Our target is a YwqK family antitoxin from a toxin-antitoxin system of a Flavobacteriales bacterium.

Here is its sequence: MKVIILSIALFTAVSLSAQDATGTKYNADGSVHSTCVIEGDHVWVTEYYSDGSVKEKGSYYRTLPDGPWERYDASGDLVVRGYFRQGRRDGRWQFFKTTDGGQMELYYETGVMVSGERYNAGGEVVEKR

And here is the minibinder we start from: MSDEKVTVTKLEDGSLRVDVTVDGKLETRIINVKNSKLQRMMIENFALWVVAIINGEKEAKELSKQ

Co-folded model of the target and the binder:
Amino acid sequence: MKVIILSIALFTAVSLSAQDATGTKYNADGSVHSTCVIEGDHVWVTEYYSDGSVKEKGSYYRTLPDGPWERYDASGDLVVRGYFRQGRRDGRWQFFKTTDGGQMELYYETGVMVSGERYNAGGEVVEKR
Amino acid sequence: MSDEKVTVTKLEDGSLRVDVTVDGKLETRIINVKNSKLQRMMIENFALWVVAIINGEKEAKELSKQ
């Protein structure tokens, strides 16, 4: 009677799934275009400028935008930070490149802006709604 | 004239070029994953992101005018 050993290495199947969902994508010039990481129900995506600096970041829960989302300019400065919950704008949304060097903060509940504030470069509130 | 338009173009390597236009402002992203459910998720969510930025900028601009 022959003893059958059923040891199976599944690296190939895992590798194909990781290549589809987690990994690095490149521009034609070889620079990094984006990275994608999947951990359970969470997905984290980062997109880069051709010089390797971060351009955008986004996070997802159960296929919907959820948590922080950010946009940077080519100099590496944050220009937008906002939050999603279950695919809708929710909480604080910041826009940093105002003409006076300050920022705008908008507040959302389930996709609807409910208030907003403008700050000057010194961090003082100069407009409020 | 506040329009939202999403156009998806399949490229030769199987990736997708997603063009989102809101209020005449175009944003483009390449989505190069093979899983069709993940592709759909990423297309829809990129569109949500672009709309959120452009509408948020408009709302912020309106706040500054007063």
């Amino acid at each position: 009677m022959k003893v059958i050993i059923l040891s199976i290495a599944l690296f190939t199947a895992v590798s194909l799934s990781a290549q589809d969902a987690t990994g690095t994508k490149y521009n034609a010039d070889g620079s990094v275009h984006s990275t994608c990481v999947i951990e359970g129900d969470h997905v984290w995506v980062t997109e880069y400028y051709s010089d390797g600096s971060v351009k955008e970041k986004g996070s997802y829960y159960r296929t919907l935008p959820d948590g922080p989302w950010e946009r940077y300019d080519a100099s590496g400065d944050l220009v937008v930070r906002g939050y999603f919950r279950q695919g809708r704008r929710d909480g604080r949304w910041q826009f940093f490149k105002t003409t006076d060097g300050g920022q705008m903060e908008l507040y959302y509940e389930t996709g609807v802006m409910v208030s907003g504030e403008r700050y000057n470069a010194g961090g003082e509130v100069v407009e409020k709604r | 004239m506040s329009d939202e338009k999403v156009t998806v173009t399949k490229l030769e390597d199987g990736s997708l070029r997603v063009d989102v236009t809101v209020d005449g402002k175009l944003e483009t992203r390449i989505i190069n994953v093979k899983n069709s459910k993940l592709q759909r998720m990423m297309i829809e969510n990129f569109a949500l992101w672009v709309v959120a930025i452009i509408n948020g900028e408009k709302e912020a601009k309106e706040l500054s005018k007063q």

Nothing here has been measured; every structure and every outcome is a computer prediction.

## E27R, R29K and M41F

The E27R, R29K, M41F variant is predicted to be a much weaker binder than the starting sequence, our first working design. Originally, binder E27 forms a salt bridge with target R71, binder R29 pairs with target E47 and E56, and binder M41 rests against target Y60 and T63. The variant cannot be placed reliably. E27R may repel the target's arginine, but we can't separate the three substitutions.

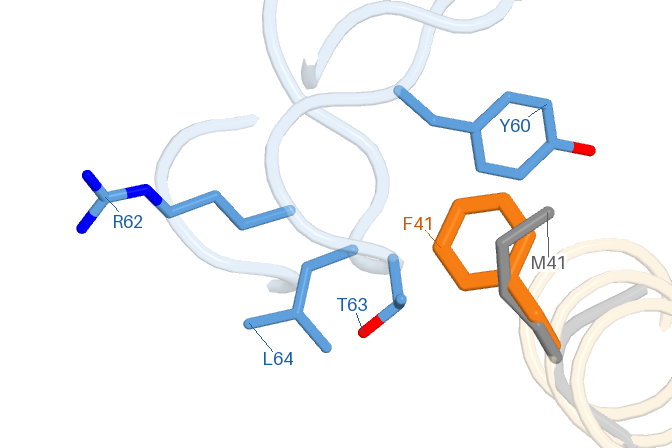
M41F laid onto the earlier pose near target Y60 and T63, with the old side chain gray, the new one orange and target residues blue. Each close-up shows one of several predicted models, with close polar atoms joined by dashes; the text goes by what most predictions agree on, which may be fewer bonds.

## E44R

The E44R variant is expected to bind the target more avidly than the working design. The glutamate, on the binder's helix, has no lasting partner, whereas arginine hydrogen bonds to the backbone of target T63. Arginine is long and can donate a hydrogen bond to a carbonyl, which plausibly explains the gain. We keep it.

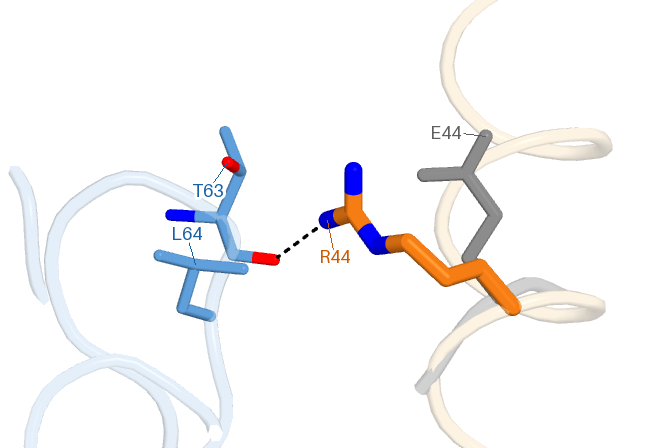
E44R beside target T63 and L64.

## A52F

Carrying A52F, the modelled complex appears far less stable than with the working design. This helix alanine fits against target F84, R89 and W93, and with phenylalanine no convincing arrangement emerges. The aromatic neighbours might look inviting, but they probably leave room for little more than a methyl group.

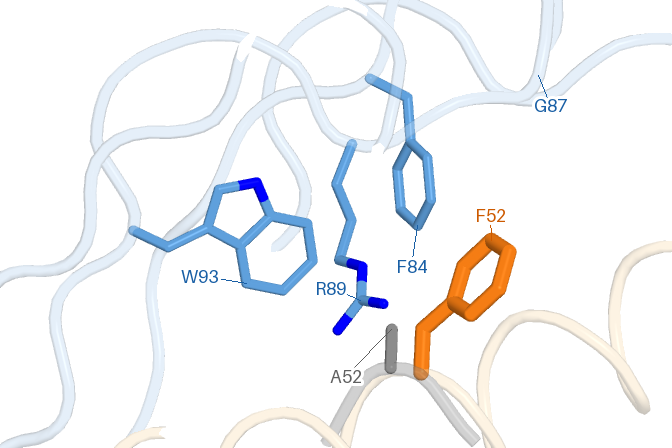
A52F among target F84, G87, R89 and W93.

## M42F, F46W and A60I

The binder bearing M42F, F46W and A60I outperforms the working design in the prediction. Helix positions 42 and 46 previously had no regular partners. Now binder F42 lies against target V45 and Y60, and binder W46 hydrogen bonds to target E56, something a phenylalanine ring cannot do. At position 60, alanine touched only target M104, while isoleucine reaches target L106, M113, G116, R118, E127 and R129.

The binder also shifts: its I30 gains a backbone hydrogen bond to target H33, and its R29 loses the salt bridge to target E56. Fuller hydrophobic packing probably helps, but the credit belongs to the set, and all three go forward.

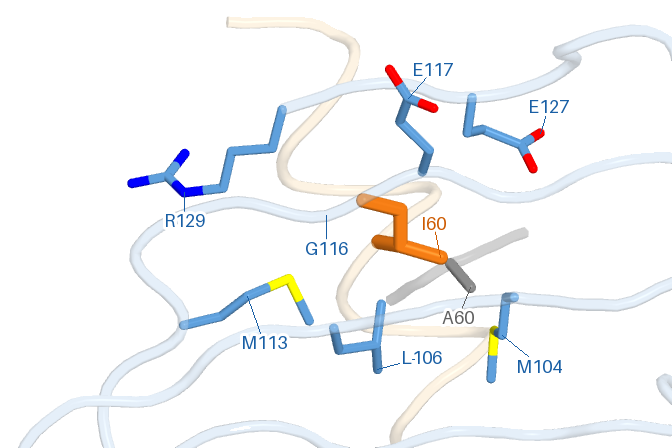
A60I, with the old binder laid onto the new pose, near target M104, L106, M113 and R129.

## E59L

The E59L variant is predicted to be a far weaker binder than the working design. From the helix, glutamate makes a salt bridge to target R89 and a hydrogen bond to target Y108. Leucine can make neither, and the binder's position becomes uncertain, suggesting that these polar links anchor it.

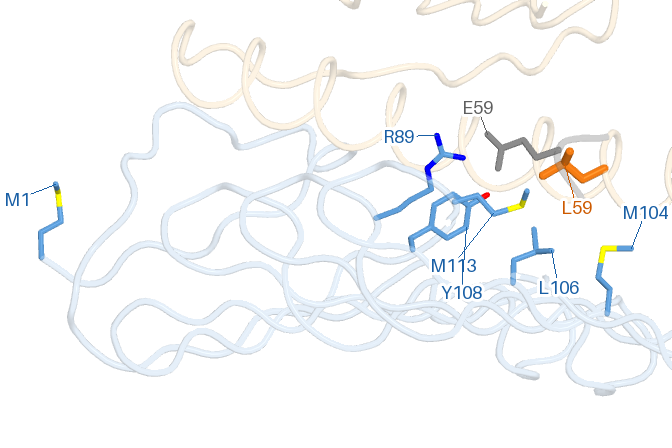
E59L with target R89, Y108 and M113.

## E4Q, F42Y and L63F

The E4Q, F42Y, L63F variant is expected to bind much less avidly than the working design. Position 4, on the first strand, goes from no stable contact to grazing target I8. Position 42 leaves target V45 and Y60 and only skims target C36. Position 63 keeps target R129 but trades target M113 for M104, G116, E127 and K128. Tyrosine's hydroxyl may suit the hydrophobic patch poorly, though it isn't tested alone.

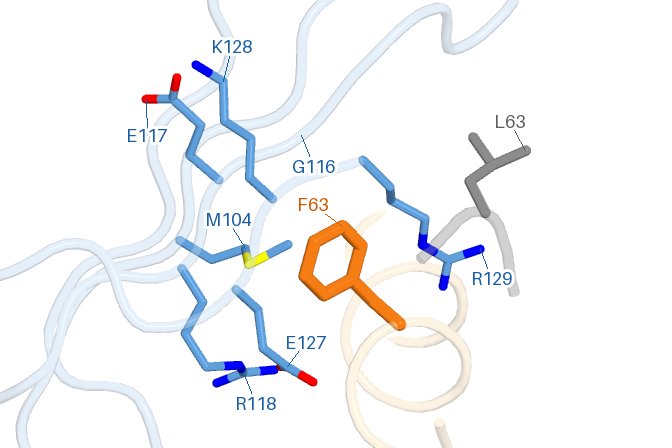
L63F, with the old binder laid onto the new pose, near target M104, G116, E127 and R129.

## E4D, I30A and L48G

With E4D, I30A and L48G, the computed complex looks far less stable than the working design's. The binder shifts, and position 30, on its third strand, loses the backbone hydrogen bond to target H33. Position 4, previously free, just brushes target K2, and position 48 swaps a faint contact with target G87 for one with target I5. Trimming two hydrophobic side chains may loosen the binder's strand and helix together.

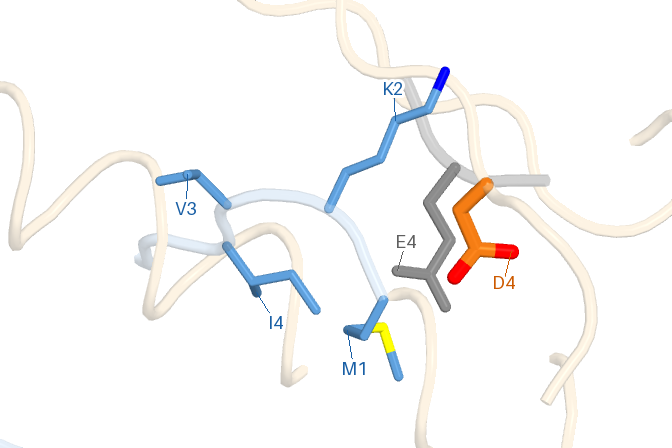
E4D near target M1, K2, V3 and I4.

## K61Q

The binder bearing K61Q is predicted to underperform the working design. This helix lysine sits near target R118, a like charge, but also leans on target E127. Glutamine holds on to neither. Perhaps the contact with the acidic residue is worth more than relief from the repulsion.

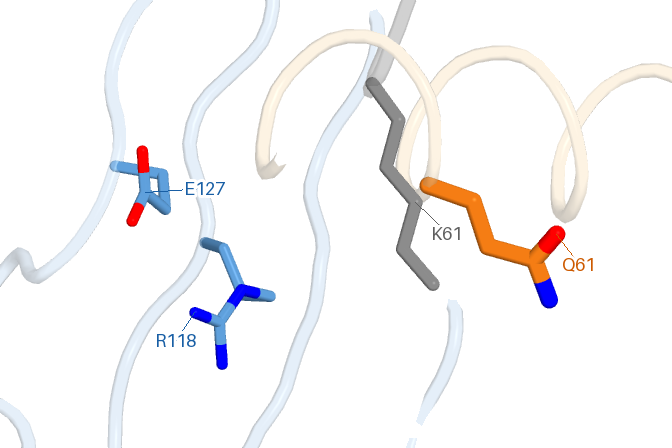
K61Q beside target R118 and E127.

## D3E, A47F and L48F

The D3E, A47F, L48F variant is modelled as a weaker binder than the working design. Loop position 3 and helix position 47 have no consistent target contact before or after, and position 48 loses its light touch on target G87. The new rings find nothing to hold, but the contacts don't really explain the decline.

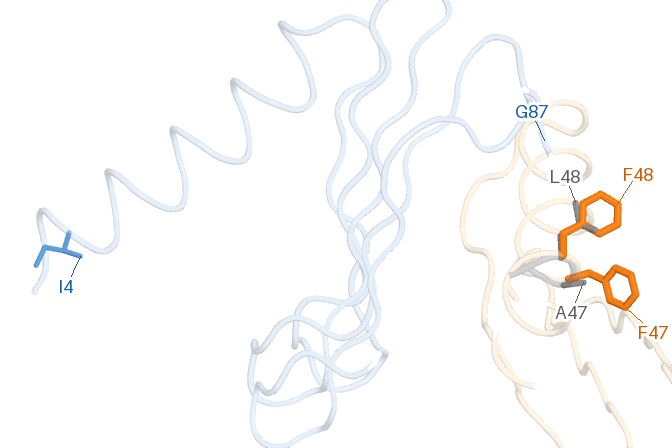
L48F and A47F with target I4 and G87.

## M41E

The M41E variant is expected to bind far less avidly than the working design. In the helix, methionine nestles against target V43, Y60 and T63; with glutamate, the binder has no dependable placement. The likely problem is the cost of burying a charge against a largely nonpolar patch.

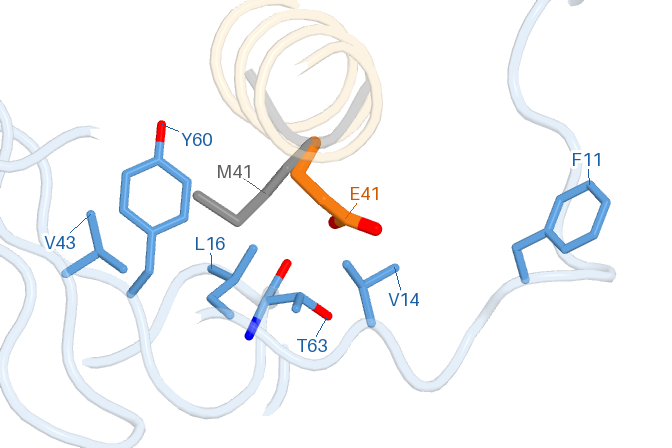
M41E laid onto the earlier pose, near target V43, Y60 and T63.

## S64L

Carrying S64L, the predicted complex appears much less stable than with the working design. Serine, at the helix's far end, touches target E127, and leucine touches both that residue and target R118. Meanwhile, binder E57 loses its hydrogen bonds to target T99. A greasy side chain may sit badly among these charges, but the contacts leave the size of the drop unexplained.

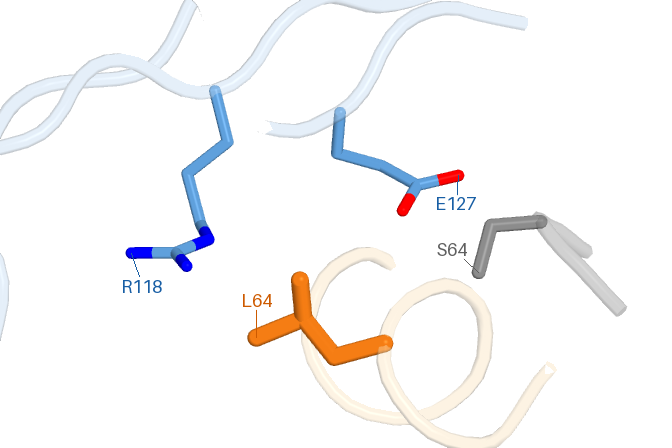
S64L, with the old binder laid onto the new pose, beside target R118 and E127.

## I60D

The binder bearing I60D falls short of the working design in the prediction. Isoleucine covers a broad patch that includes target L106 and M113. Aspartate instead meets target T98 and M104, forms a salt bridge with target R118, and hydrogen bonds to target T99, which binder E57 lets go. Apparently the new polar bonds don't repay the lost hydrophobic packing.

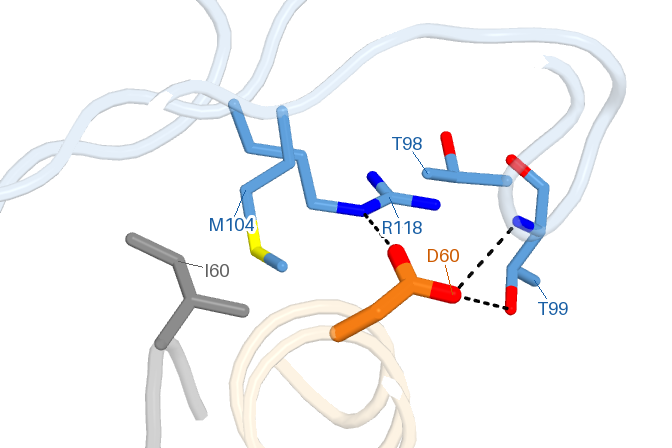
I60D, with the old binder laid onto the new pose, among target T98, T99, M104 and R118.

## N35H, L48Y and W49F

The N35H, L48Y, W49F variant is computed to be a much weaker binder than the working design. Binder N35 and L48 only graze target D20 and G87, respectively. Binder W49, however, hydrogen bonds to target E56 and lies among target W69, E70, R71, V80, F84 and W93. The variant finds no trustworthy fit. Losing the large indole and its hydrogen bond is the natural suspect, though the other substitutions could contribute.

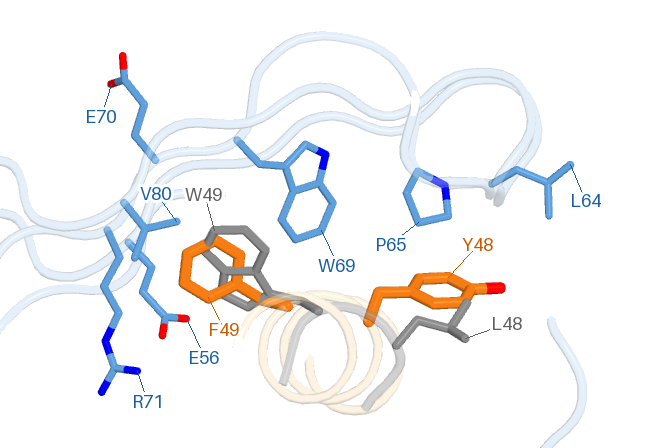
W49F and L48Y near target E56, P65, W69 and R71.

## I30A

On its own, the I30A variant is expected to bind less avidly than the working design. The backbone hydrogen bond to target H33 gives way to a glancing contact. Alanine has the same backbone groups, so the isoleucine side chain presumably helps hold the binder's strand where that bond can form.

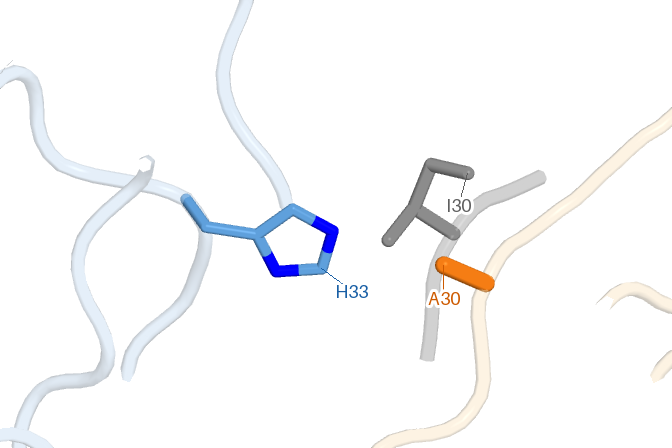
I30A beside target H33.

## N45G

Carrying N45G, the modelled complex appears more stable than with the working design. Asparagine presses against target Y60 and P65 and hydrogen bonds to the backbone of target T63, while glycine only skims target Y60, P65 and W69. Why would that help, when glycine usually destabilizes a helix? Consider the neighbours: binder F42, R44 and L48 gain contacts with target V43, L64 and F84, respectively, although binder W49 loses target F84. Removing the side chain may let the helix settle more snugly. We keep N45G.

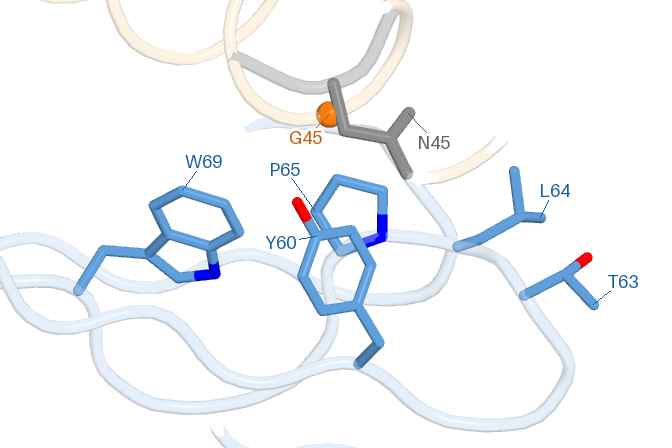
N45G facing target Y60, T63, L64, P65 and W69.

## R29K

The binder bearing R29K is predicted to perform like the working design. From the third strand, either side chain forms a salt bridge with target E47, so a positive charge seems sufficient. This hints that E27R or M41F caused the trouble in our first variant, although the surrounding design has since changed. Arginine stays.

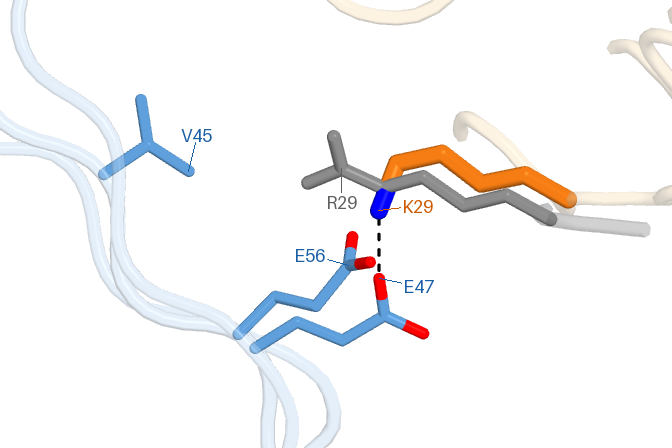
R29K with target V45, E47 and E56.

## N55E

The N55E variant is essentially no different from the working design in predicted binding. This helix asparagine has no fixed partner, and glutamate gains a salt bridge to target R89. Elsewhere, binder E57 trades target T99 for target F95. The new bridge may add little because binder E59 already pairs with that arginine. We leave N55E behind.

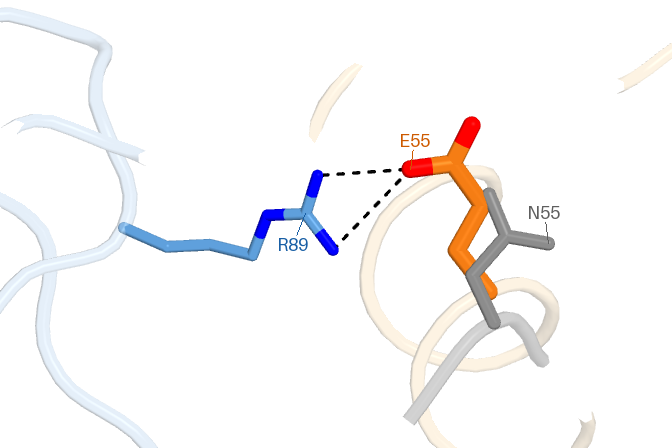
N55E beside target R89.

## K10R, N32L and N55E

The K10R, N32L, N55E variant is expected to bind about as well as the working design. Position 10, on the first strand, stays out of the interface. At loop position 32, leucine keeps asparagine's contact with target K25 and adds target H33, while binder E55 again pairs with target R89. The extra contacts bring no clear benefit, and we adopt none of these substitutions.

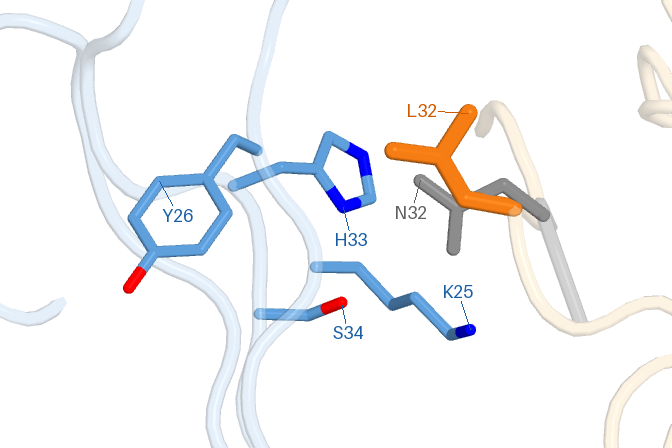
N32L near target K25, Y26, H33 and S34.

## L48I

With L48I, the computed complex appears about as stable as the working design's. Both isomers rest against target P65 and F84, so either hydrophobic shape seems to serve, and leucine stays. Notice that binder E57 again loses target T99 at no evident cost, which makes that loss alone a poor explanation for S64L or I60D.

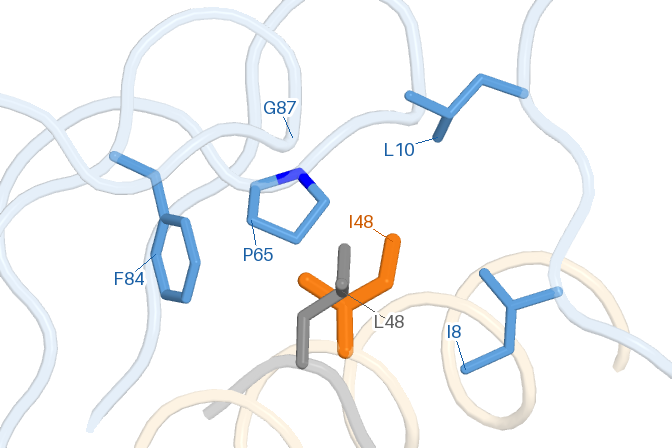
L48I with target P65, F84 and G87.

## What this target wants

The best design overall carries M42F, E44R, N45G, F46W and A60I. It is predicted to bind far better than the starting design, with a confidently modelled interface.

Here is its sequence: MSDEKVTVTKLEDGSLRVDVTVDGKLETRIINVKNSKLQRMFIRGWALWVVAIINGEKEIKELSKQ

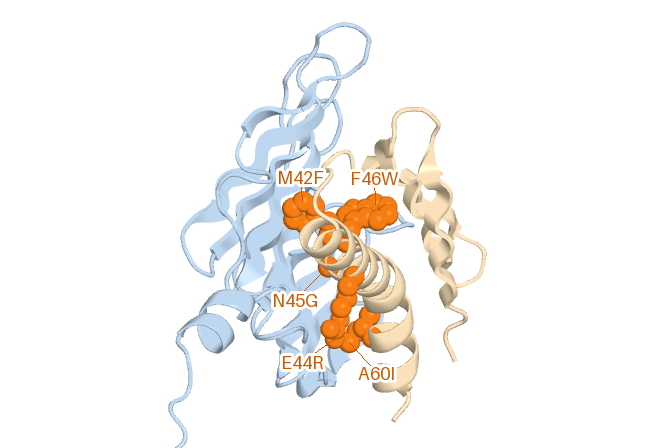
The whole final complex, with the target pale blue, the binder pale orange and side chains that differ from the start as orange spheres.

The predictions favor a helix that lays hydrophobic side chains on two patches. Binder M41 and F42 cover the area around target V43, V45 and Y60, and binder I60 and L63 cover the area around target L106 and M113. Between them, binder W49 sits against target W69, V80 and W93, and both it and binder W46 hydrogen bond to target E56. Remember that F42, W46 and I60 entered the binder as a group.

Where the helix seems to run close to the target, small residues are favored: glycine at 45 and alanine at 52. Position 48 accepts leucine or isoleucine, and on the third strand isoleucine at 30 does better than alanine.

Charges are favored in particular places. Binder E59 faces target R89 and Y108, binder E27 faces target R71, and arginine or lysine at 29 faces target E47. Binder R44 lies by the target's T63 and L64 loop, and binder K61 by target E127.

The predictions argue against acidic residues at binder positions 41 and 60, a ring at 52, and leucine at 59 or 64. Above all, they favor fit over added contacts: a new salt bridge can leave predicted binding unchanged, while removing a side chain can improve it.